User: The target is an ArsR family transcriptional regulator from Candidatus Abyssubacteria.

Target sequence: MSSTGTQNGLKEAARFFSILAEPARLRILQLLREGRRCGRELARDLNLTPATTCHHLEKLKLANLLSEQRSGKHVYYSLSDSELTRALEQSLATLGKDSSRESGITQPRNAKMESPERNTKKRGE

Starting minibinder sequence: NDDFDFDEFLKEQGFSEETREQQKKLYSVFYEQLRKKMSKKRAKKVANKDMKTLTKPMKKIIERKQQ

Backbone model:
Amino acid sequence: MSSTGTQNGLKEAARFFSILAEPARLRILQLLREGRRCGRELARDLNLTPATTCHHLEKLKLANLLSEQRSGKHVYYSLSDSELTRALEQSLATLGKDSSRESGITQPRNAKMESPERNTKKRGE
Amino acid sequence: NDDFDFDEFLKEQGFSEETREQQKKLYSVFYEQLRKKMSKKRAKKVANKDMKTLTKPMKKIIERKQQ
Repeated sequence: MSSTGTQNGLKEAARFFSILAEPARLRILQLLREGRRCGRELARDLNLTPATTCHHLEKLKLANLLSEQRSGKHVYYSLSDSELTRALEQSLATLGKDSSRESGITQPRNAKMESPERNTKKRGE
Repeated sequence: NDDFDFDEFLKEQGFSEETREQQKKLYSVFYEQLRKKMSKKRAKKVANKDMKTLTKPMKKIIERKQQ
């Protein structure tokens, strides 16, 4: 009595996250937040070969993160419209703000220093 | 660690409160999709592992953008 549906769900989840665990693919998603791009533009902006770029785009399509649109002789890519894609998009946007702000470096959460959970070995006074 | 706390993990990575809020939102959306396919206990375990794994490449993107 093995649950075939449960196995498929776990397999889909694992594939989705393995596709996202690649920085180049996350950078593609970040660029597509700014507007649609064709493969040639993506390869140029990311300094990747066309073959590598195509490979990443195929992976992202398998994860249902992209929409394709033909315009003239070019294929353009944009982010798909799903709850998961939107949540991912917002996470990537705030990560860009963190780089600019240095908030994790300059604001060590001094209001939370009463019990420094990082090490916790100095609690004995 | 059995009592993994995703928010504390994000704080240790040095993310701002705003970024942590969005990452937790992503976690919740992913967790809800997992819950349609598996138990609460298993969905939490999978979401914790997968979101922790995803955070490293996202952090690398931040670091590269600063260069």

Advisor: All structures and binding effects here are computational predictions, with no experimental measurements behind them.

User: The first round is p.Phe15His, in a binder loop. What does Phe15 touch, and how does histidine fare?

Advisor: The starting design has no reliable placement on the target, so Phe15 has no known partners. The substitution is predicted to impair binding. Placement stays uncertain, leaving the loss unexplained, and the start remains the template, the best design so far.

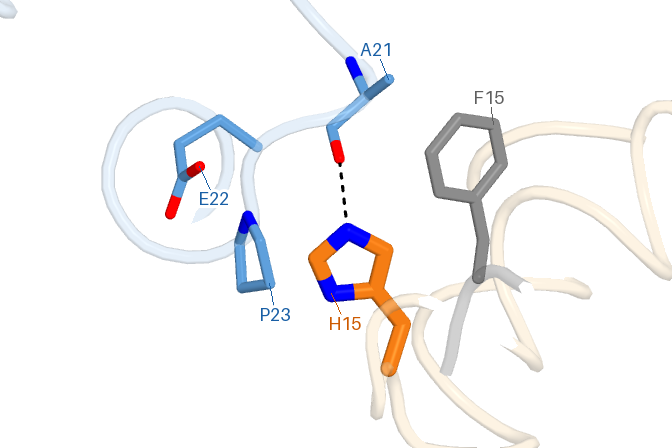
The binder's p.Phe15His near target Ala21, Glu22 and Pro23, with the old binder laid onto the new pose (old side chain gray, new one orange, target residues blue). Dashes in these pictures mark polar contacts in a single prediction; only those that persist from model to model count as bonds in the text.

User: What about p.Lys37Arg in helix 2, where the lysine has no established contacts?

Advisor: Predicted affinity is about the same. The positive charge is preserved, and the binder still finds no definite position.

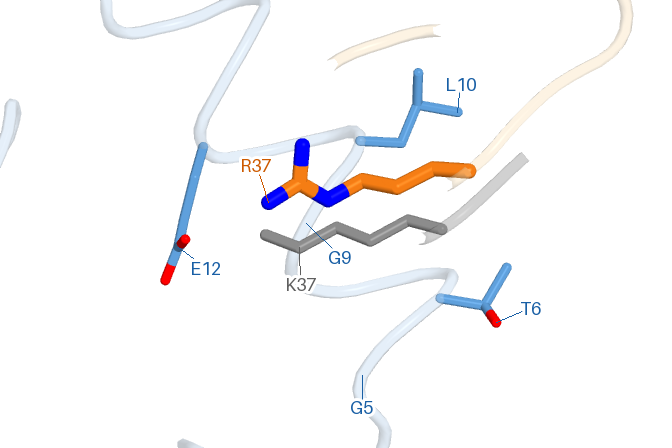
The p.Lys37Arg substitution with target Gly9, Leu10 and Glu12.

User: In helix 1, p.Glu8Lys reverses a charge. Glu8 has no known partner either.

Advisor: The variant scores level with the template. Its pose is unresolved, with no sign that either charge is preferred here.

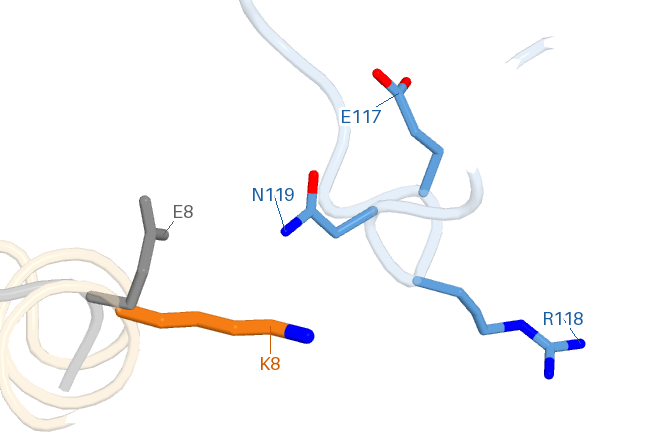
The p.Glu8Lys substitution with target Glu117, Arg118 and Asn119.

User: How does p.Val46Leu do in helix 3? The valine's contacts are undetermined.

Advisor: It is computed to be unfavorable. Leucine may be too bulky for this spot, though no trustworthy complex emerges to test that idea.

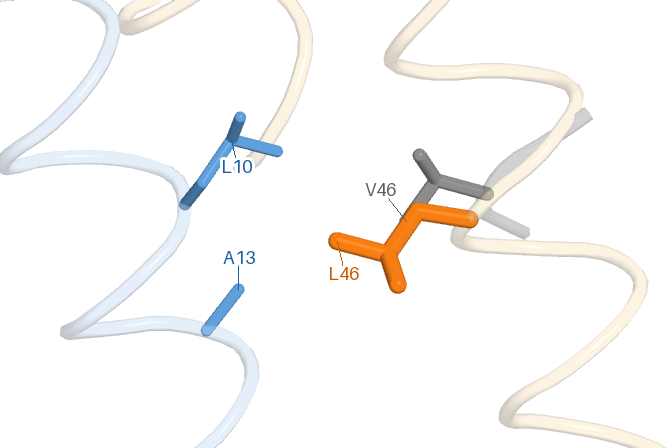
The p.Val46Leu substitution with target Leu10 and Ala13.

User: Next, p.Gln23Asn shortens a side chain in helix 2, again with no assigned contacts.

Advisor: Predicted affinity falls. Asparagine keeps the amide but has less reach and suits helices less well. Either could matter, but the docking remains uncertain.

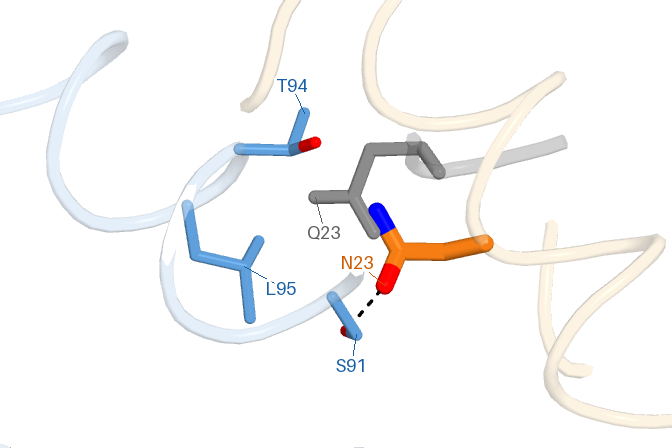
The p.Gln23Asn substitution with target Ser91, Thr94 and Leu95.

User: And p.Val29Leu, in the same helix? What Val29 touches is still unknown.

Advisor: This is expected to be a weaker binder. Both residues are hydrophobic, so size or shape may be responsible, but there is no dependable pose to inspect.

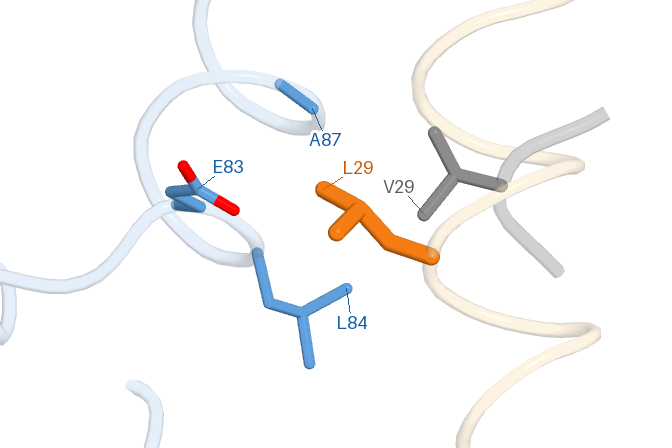
The p.Val29Leu substitution with target Glu83, Leu84 and Ala87.

User: In helix 3, p.Leu54Phe puts a ring in place of a leucine with no defined partners.

Advisor: Predicted binding hardly changes, so the template stays. The model does now place Phe54 against the target's Phe17, Leu20, Leu26 and Leu88. That suggests a hydrophobic patch, although putting a ring there brings no clear gain.

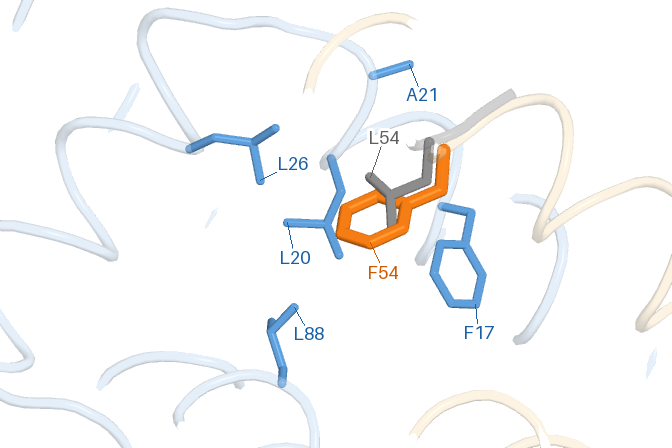
The p.Leu54Phe substitution with target Phe17, Leu20, Leu26 and Leu88.

User: What happens with p.Leu26Ala in helix 2? The binder's Leu26 has no settled contacts in the template.

Advisor: It scores below the template. Alanine offers much less hydrophobic surface, which could cost packing within the binder or against the target. The uncertain pose cannot tell us which.

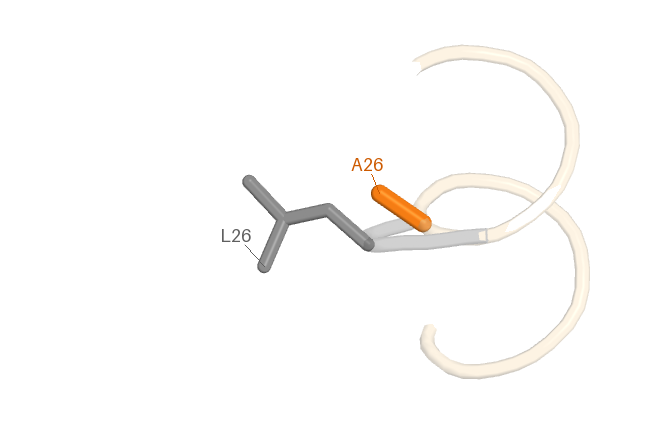
The p.Leu26Ala substitution, with the old binder laid onto the new pose and no target residue near enough to draw.

User: Now p.Glu18His/p.Val29Arg, both in helix 2, where neither original residue has known partners.

Advisor: The pair is predicted to impair binding. It removes a negative charge and trades a hydrophobic side chain for a positive one. No credible pose results, and neither substitution can be blamed individually.

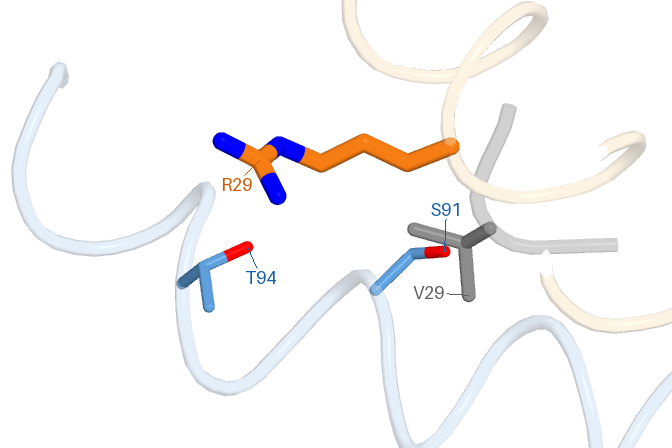
The p.Val29Arg substitution with target Ser91 and Thr94, the old binder laid onto the new pose.

User: How about p.Asp50Glu in helix 3? Asp50 has no identifiable contacts.

Advisor: Predicted affinity rises, and this becomes the template. The binder now has a defined position, with Glu50 resting against the target's Phe17. The longer side chain may hold its charge farther from that hydrophobic ring than aspartate can.

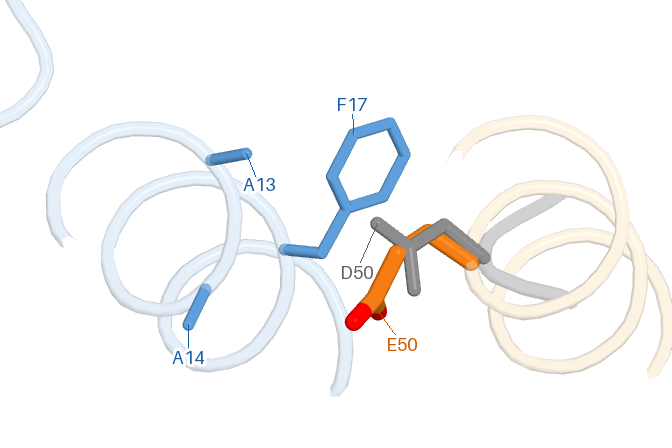
The p.Asp50Glu substitution with target Ala13, Ala14 and Phe17.

User: In this template, the binder's Val46 leans on target Leu10. What does p.Val46Ala do?

Advisor: It is computed to be neutral and is not kept. Ala46 only grazes Leu10, while the binder's Leu54 and Pro57 pick up target Leu26, and Pro57 also meets target Pro23. These contacts may offset the loss, or valine's contact may simply matter little.

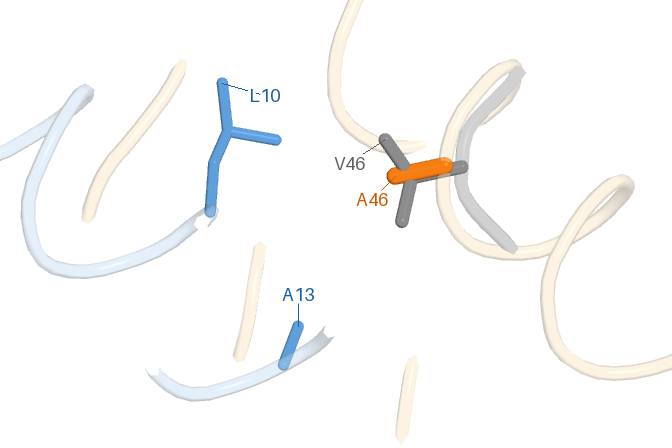
The p.Val46Ala substitution with target Leu10 and Ala13.

User: Then p.Glu50Gly removes the side chain lying against target Phe17.

Advisor: That is computed to be favorable, and glycine is carried forward. Gly50 scarcely reaches Phe17. The binder's Phe30 gains target Leu84, and its Pro57 gains target Pro23 and Leu26. Meanwhile, binder Met51 leaves target Phe17 and binder Met58 leaves target Leu92.

Glutamate beats aspartate and glycine beats glutamate, so keeping charge away from the ring may matter more than touching it. The extra room may also let the helix settle differently.

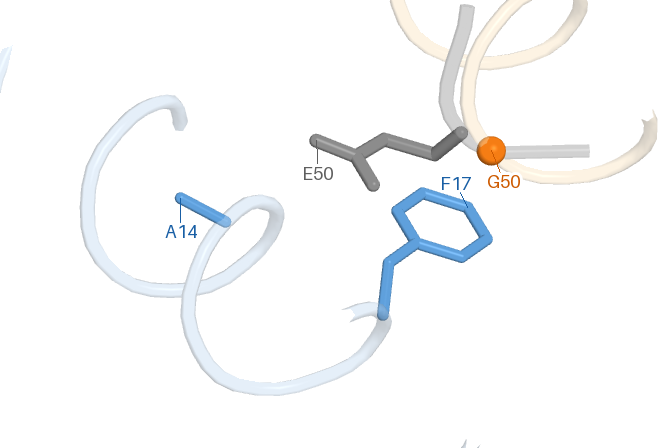
The p.Glu50Gly substitution with target Ala14 and Phe17.

User: What of p.Arg42Tyr/p.Arg64Thr in helix 3? Arg42 contacts target Leu10, and Arg64 sits near the similarly charged target Arg27.

Advisor: The pair scores about even with the template and is dropped. Tyr42 keeps the Leu10 contact, while Thr64 has no lasting partner. Removing a possible repulsion brings no net benefit here, though one substitution could mask the other.

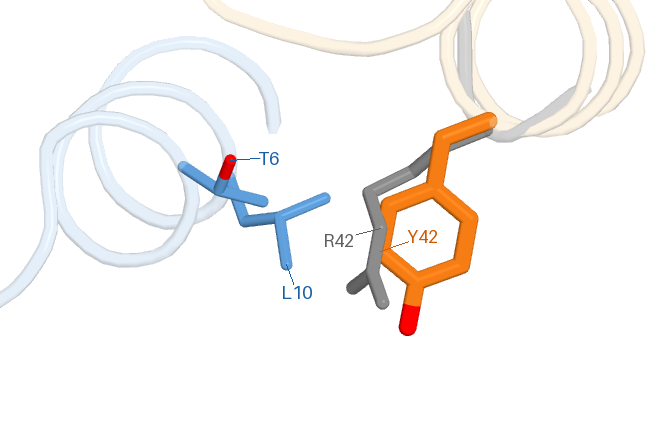
The p.Arg42Tyr substitution with target Thr6 and Leu10, the old binder laid onto the new pose.

User: The binder's Phe30, in helix 2, touches target Ala13, Phe16, Phe17 and Leu84. How does p.Phe30Met fare?

Advisor: Predicted affinity holds roughly steady, so the template stands. Met30 loses Ala13 but keeps the other partners. A flexible hydrophobic chain can apparently substitute for the ring.

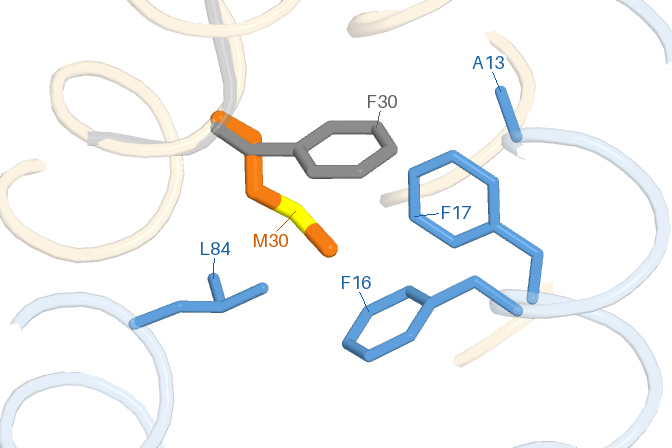
The p.Phe30Met substitution with target Ala13, Phe16, Phe17 and Leu84.

User: And p.Phe30Val, replacing that same ring and its contacts?

Advisor: This is expected to be a stronger binder, and it becomes the template. Val30 retains only target Phe17, while the binder's Arg64 now lies against target Arg27. The shorter contact list does not itself explain the gain. Perhaps phenylalanine and methionine both crowd this spot, whereas compact valine lets the helices seat better.

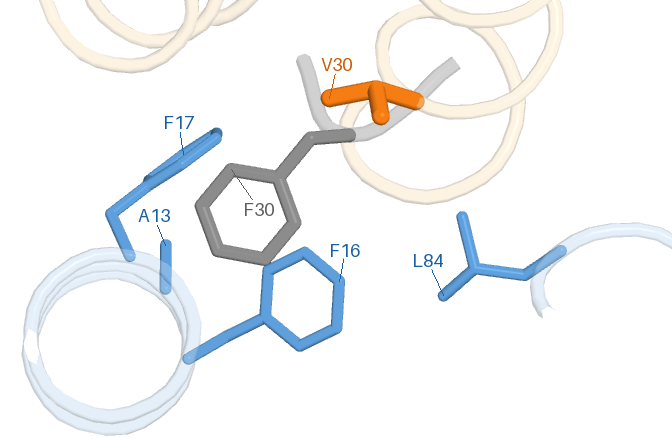
The p.Phe30Val substitution with target Ala13, Phe16, Phe17 and Leu84.

User: Next is p.Gln22Asn in helix 2. Gln22 lies along target Gln90, Ser91 and Thr94.

Advisor: Predicted binding is essentially unchanged, and glutamine stays. Asn22 hydrogen-bonds to the backbone of Gln90 and still touches Gln90 and Ser91, but loses Thr94. The binder's Met58 regains target Leu92, while its Gln23 loses a hydrogen bond to Ser91. The gains and losses plausibly cancel.

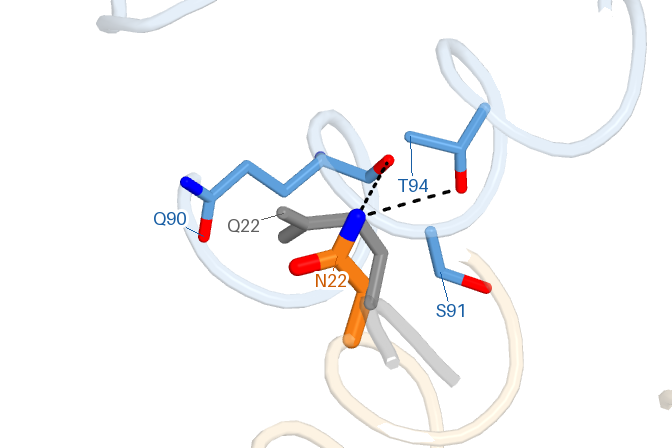
The p.Gln22Asn substitution with target Gln90, Ser91 and Thr94.

User: The binder's Val29 now sits against target Glu83, Leu84 and Ala87. What about p.Val29Ile?

Advisor: It scores much like the template and is not adopted. Ile29 keeps Glu83 and Leu84 but loses Ala87. Isoleucine shares valine's branching next to the backbone, which may be why it is tolerated where leucine is not, though leucine's result comes from the poorly placed starting design.

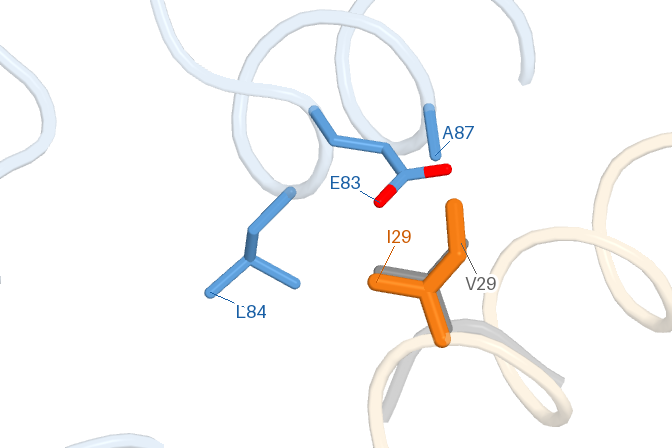
The p.Val29Ile substitution with target Glu83, Leu84 and Ala87.

User: Consider p.Thr19Ser/p.Arg42Leu. In helix 2, Thr19 hydrogen-bonds to target Asp98 and to Thr94, including its backbone. In helix 3, Arg42 touches target Thr6 and Leu10.

Advisor: The pair is predicted to improve binding and is kept. Ser19 retains only a hydrogen bond to Thr94, and Leu42 touches only Leu10. Around target Ser91, the binder's Gln23 adds packing and a backbone hydrogen bond, its Leu26 comes into contact, and its Gln22 loses touch.

Leucine may suit the hydrophobic Leu10, and the smaller serine may let helix 2 shift. Neither substitution appears alone, so the credit stays with the pair.

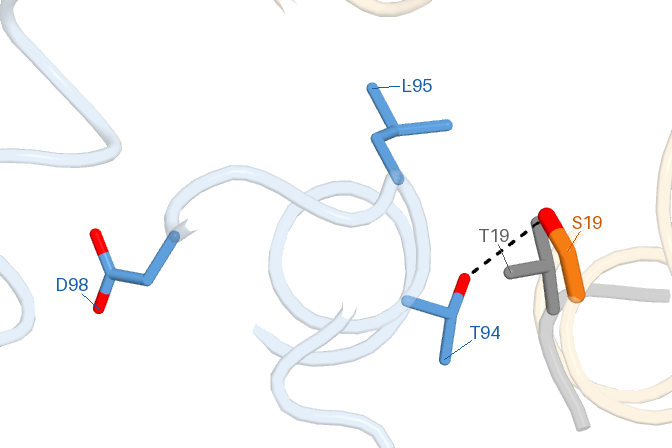
The p.Thr19Ser substitution with target Thr94, Leu95 and Asp98.

User: Which design is best overall?

Advisor: The one just reached, carrying p.Thr19Ser/p.Phe30Val/p.Arg42Leu/p.Asp50Gly. It scores far above the start and has a confidently predicted interface.

Final sequence: NDDFDFDEFLKEQGFSEESREQQKKLYSVVYEQLRKKMSKKLAKKVANKGMKTLTKPMKKIIERKQQ

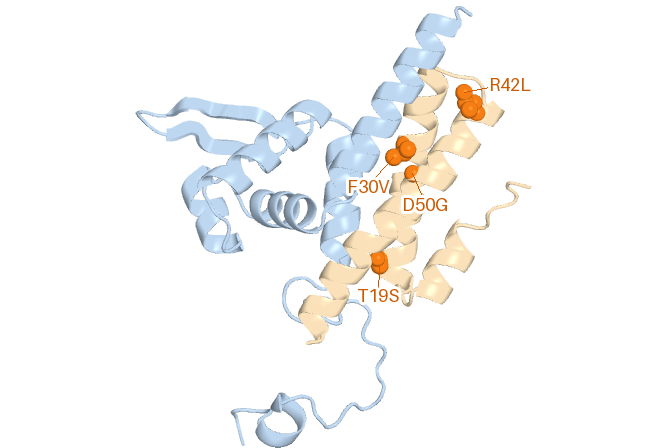
The whole final complex, with the target pale blue, the binder pale orange and side chains that differ from the start as orange spheres.

User: What does this target want from a binder?

Advisor: The predictions favor hydrophobic side chains along helices 2 and 3, matched to the target's largely helical surface. The binder's Val30 and Leu54 cover target Phe17, with Leu54 also on Leu20. Binder Leu26 meets target Ala87, Leu88 and Ser91, and binder Val29 meets target Glu83, Leu84 and Ala87.

Farther along, binder Pro57 rests on target Ala21, Pro23 and Leu26. Target Leu95 gathers the binder's Phe15, Met58, Ile61 and Ile62. At the other end, binder Met38 and Leu42 cover target Leu10.

Polar residues complete the modelled interface. The binder's Ser19 hydrogen-bonds to target Thr94, its Gln23 hydrogen-bonds to target Ser91, and its Lys37 forms a salt bridge with target Glu12. Binder Arg64 remains near target Arg27, a possible repulsion never tested alone.

Near target Phe17, the predictions favor small, uncharged residues: valine at binder position 30 and glycine at 50. They argue against an acid at 50 and, more tentatively because the poses are uncertain, against histidine at 15, asparagine at 23, alanine at 26 and leucine at 29 or 46. Extra bulk or extra contacts alone do not raise predicted affinity here, and the best design keeps its hydrophobic cover with more compact side chains.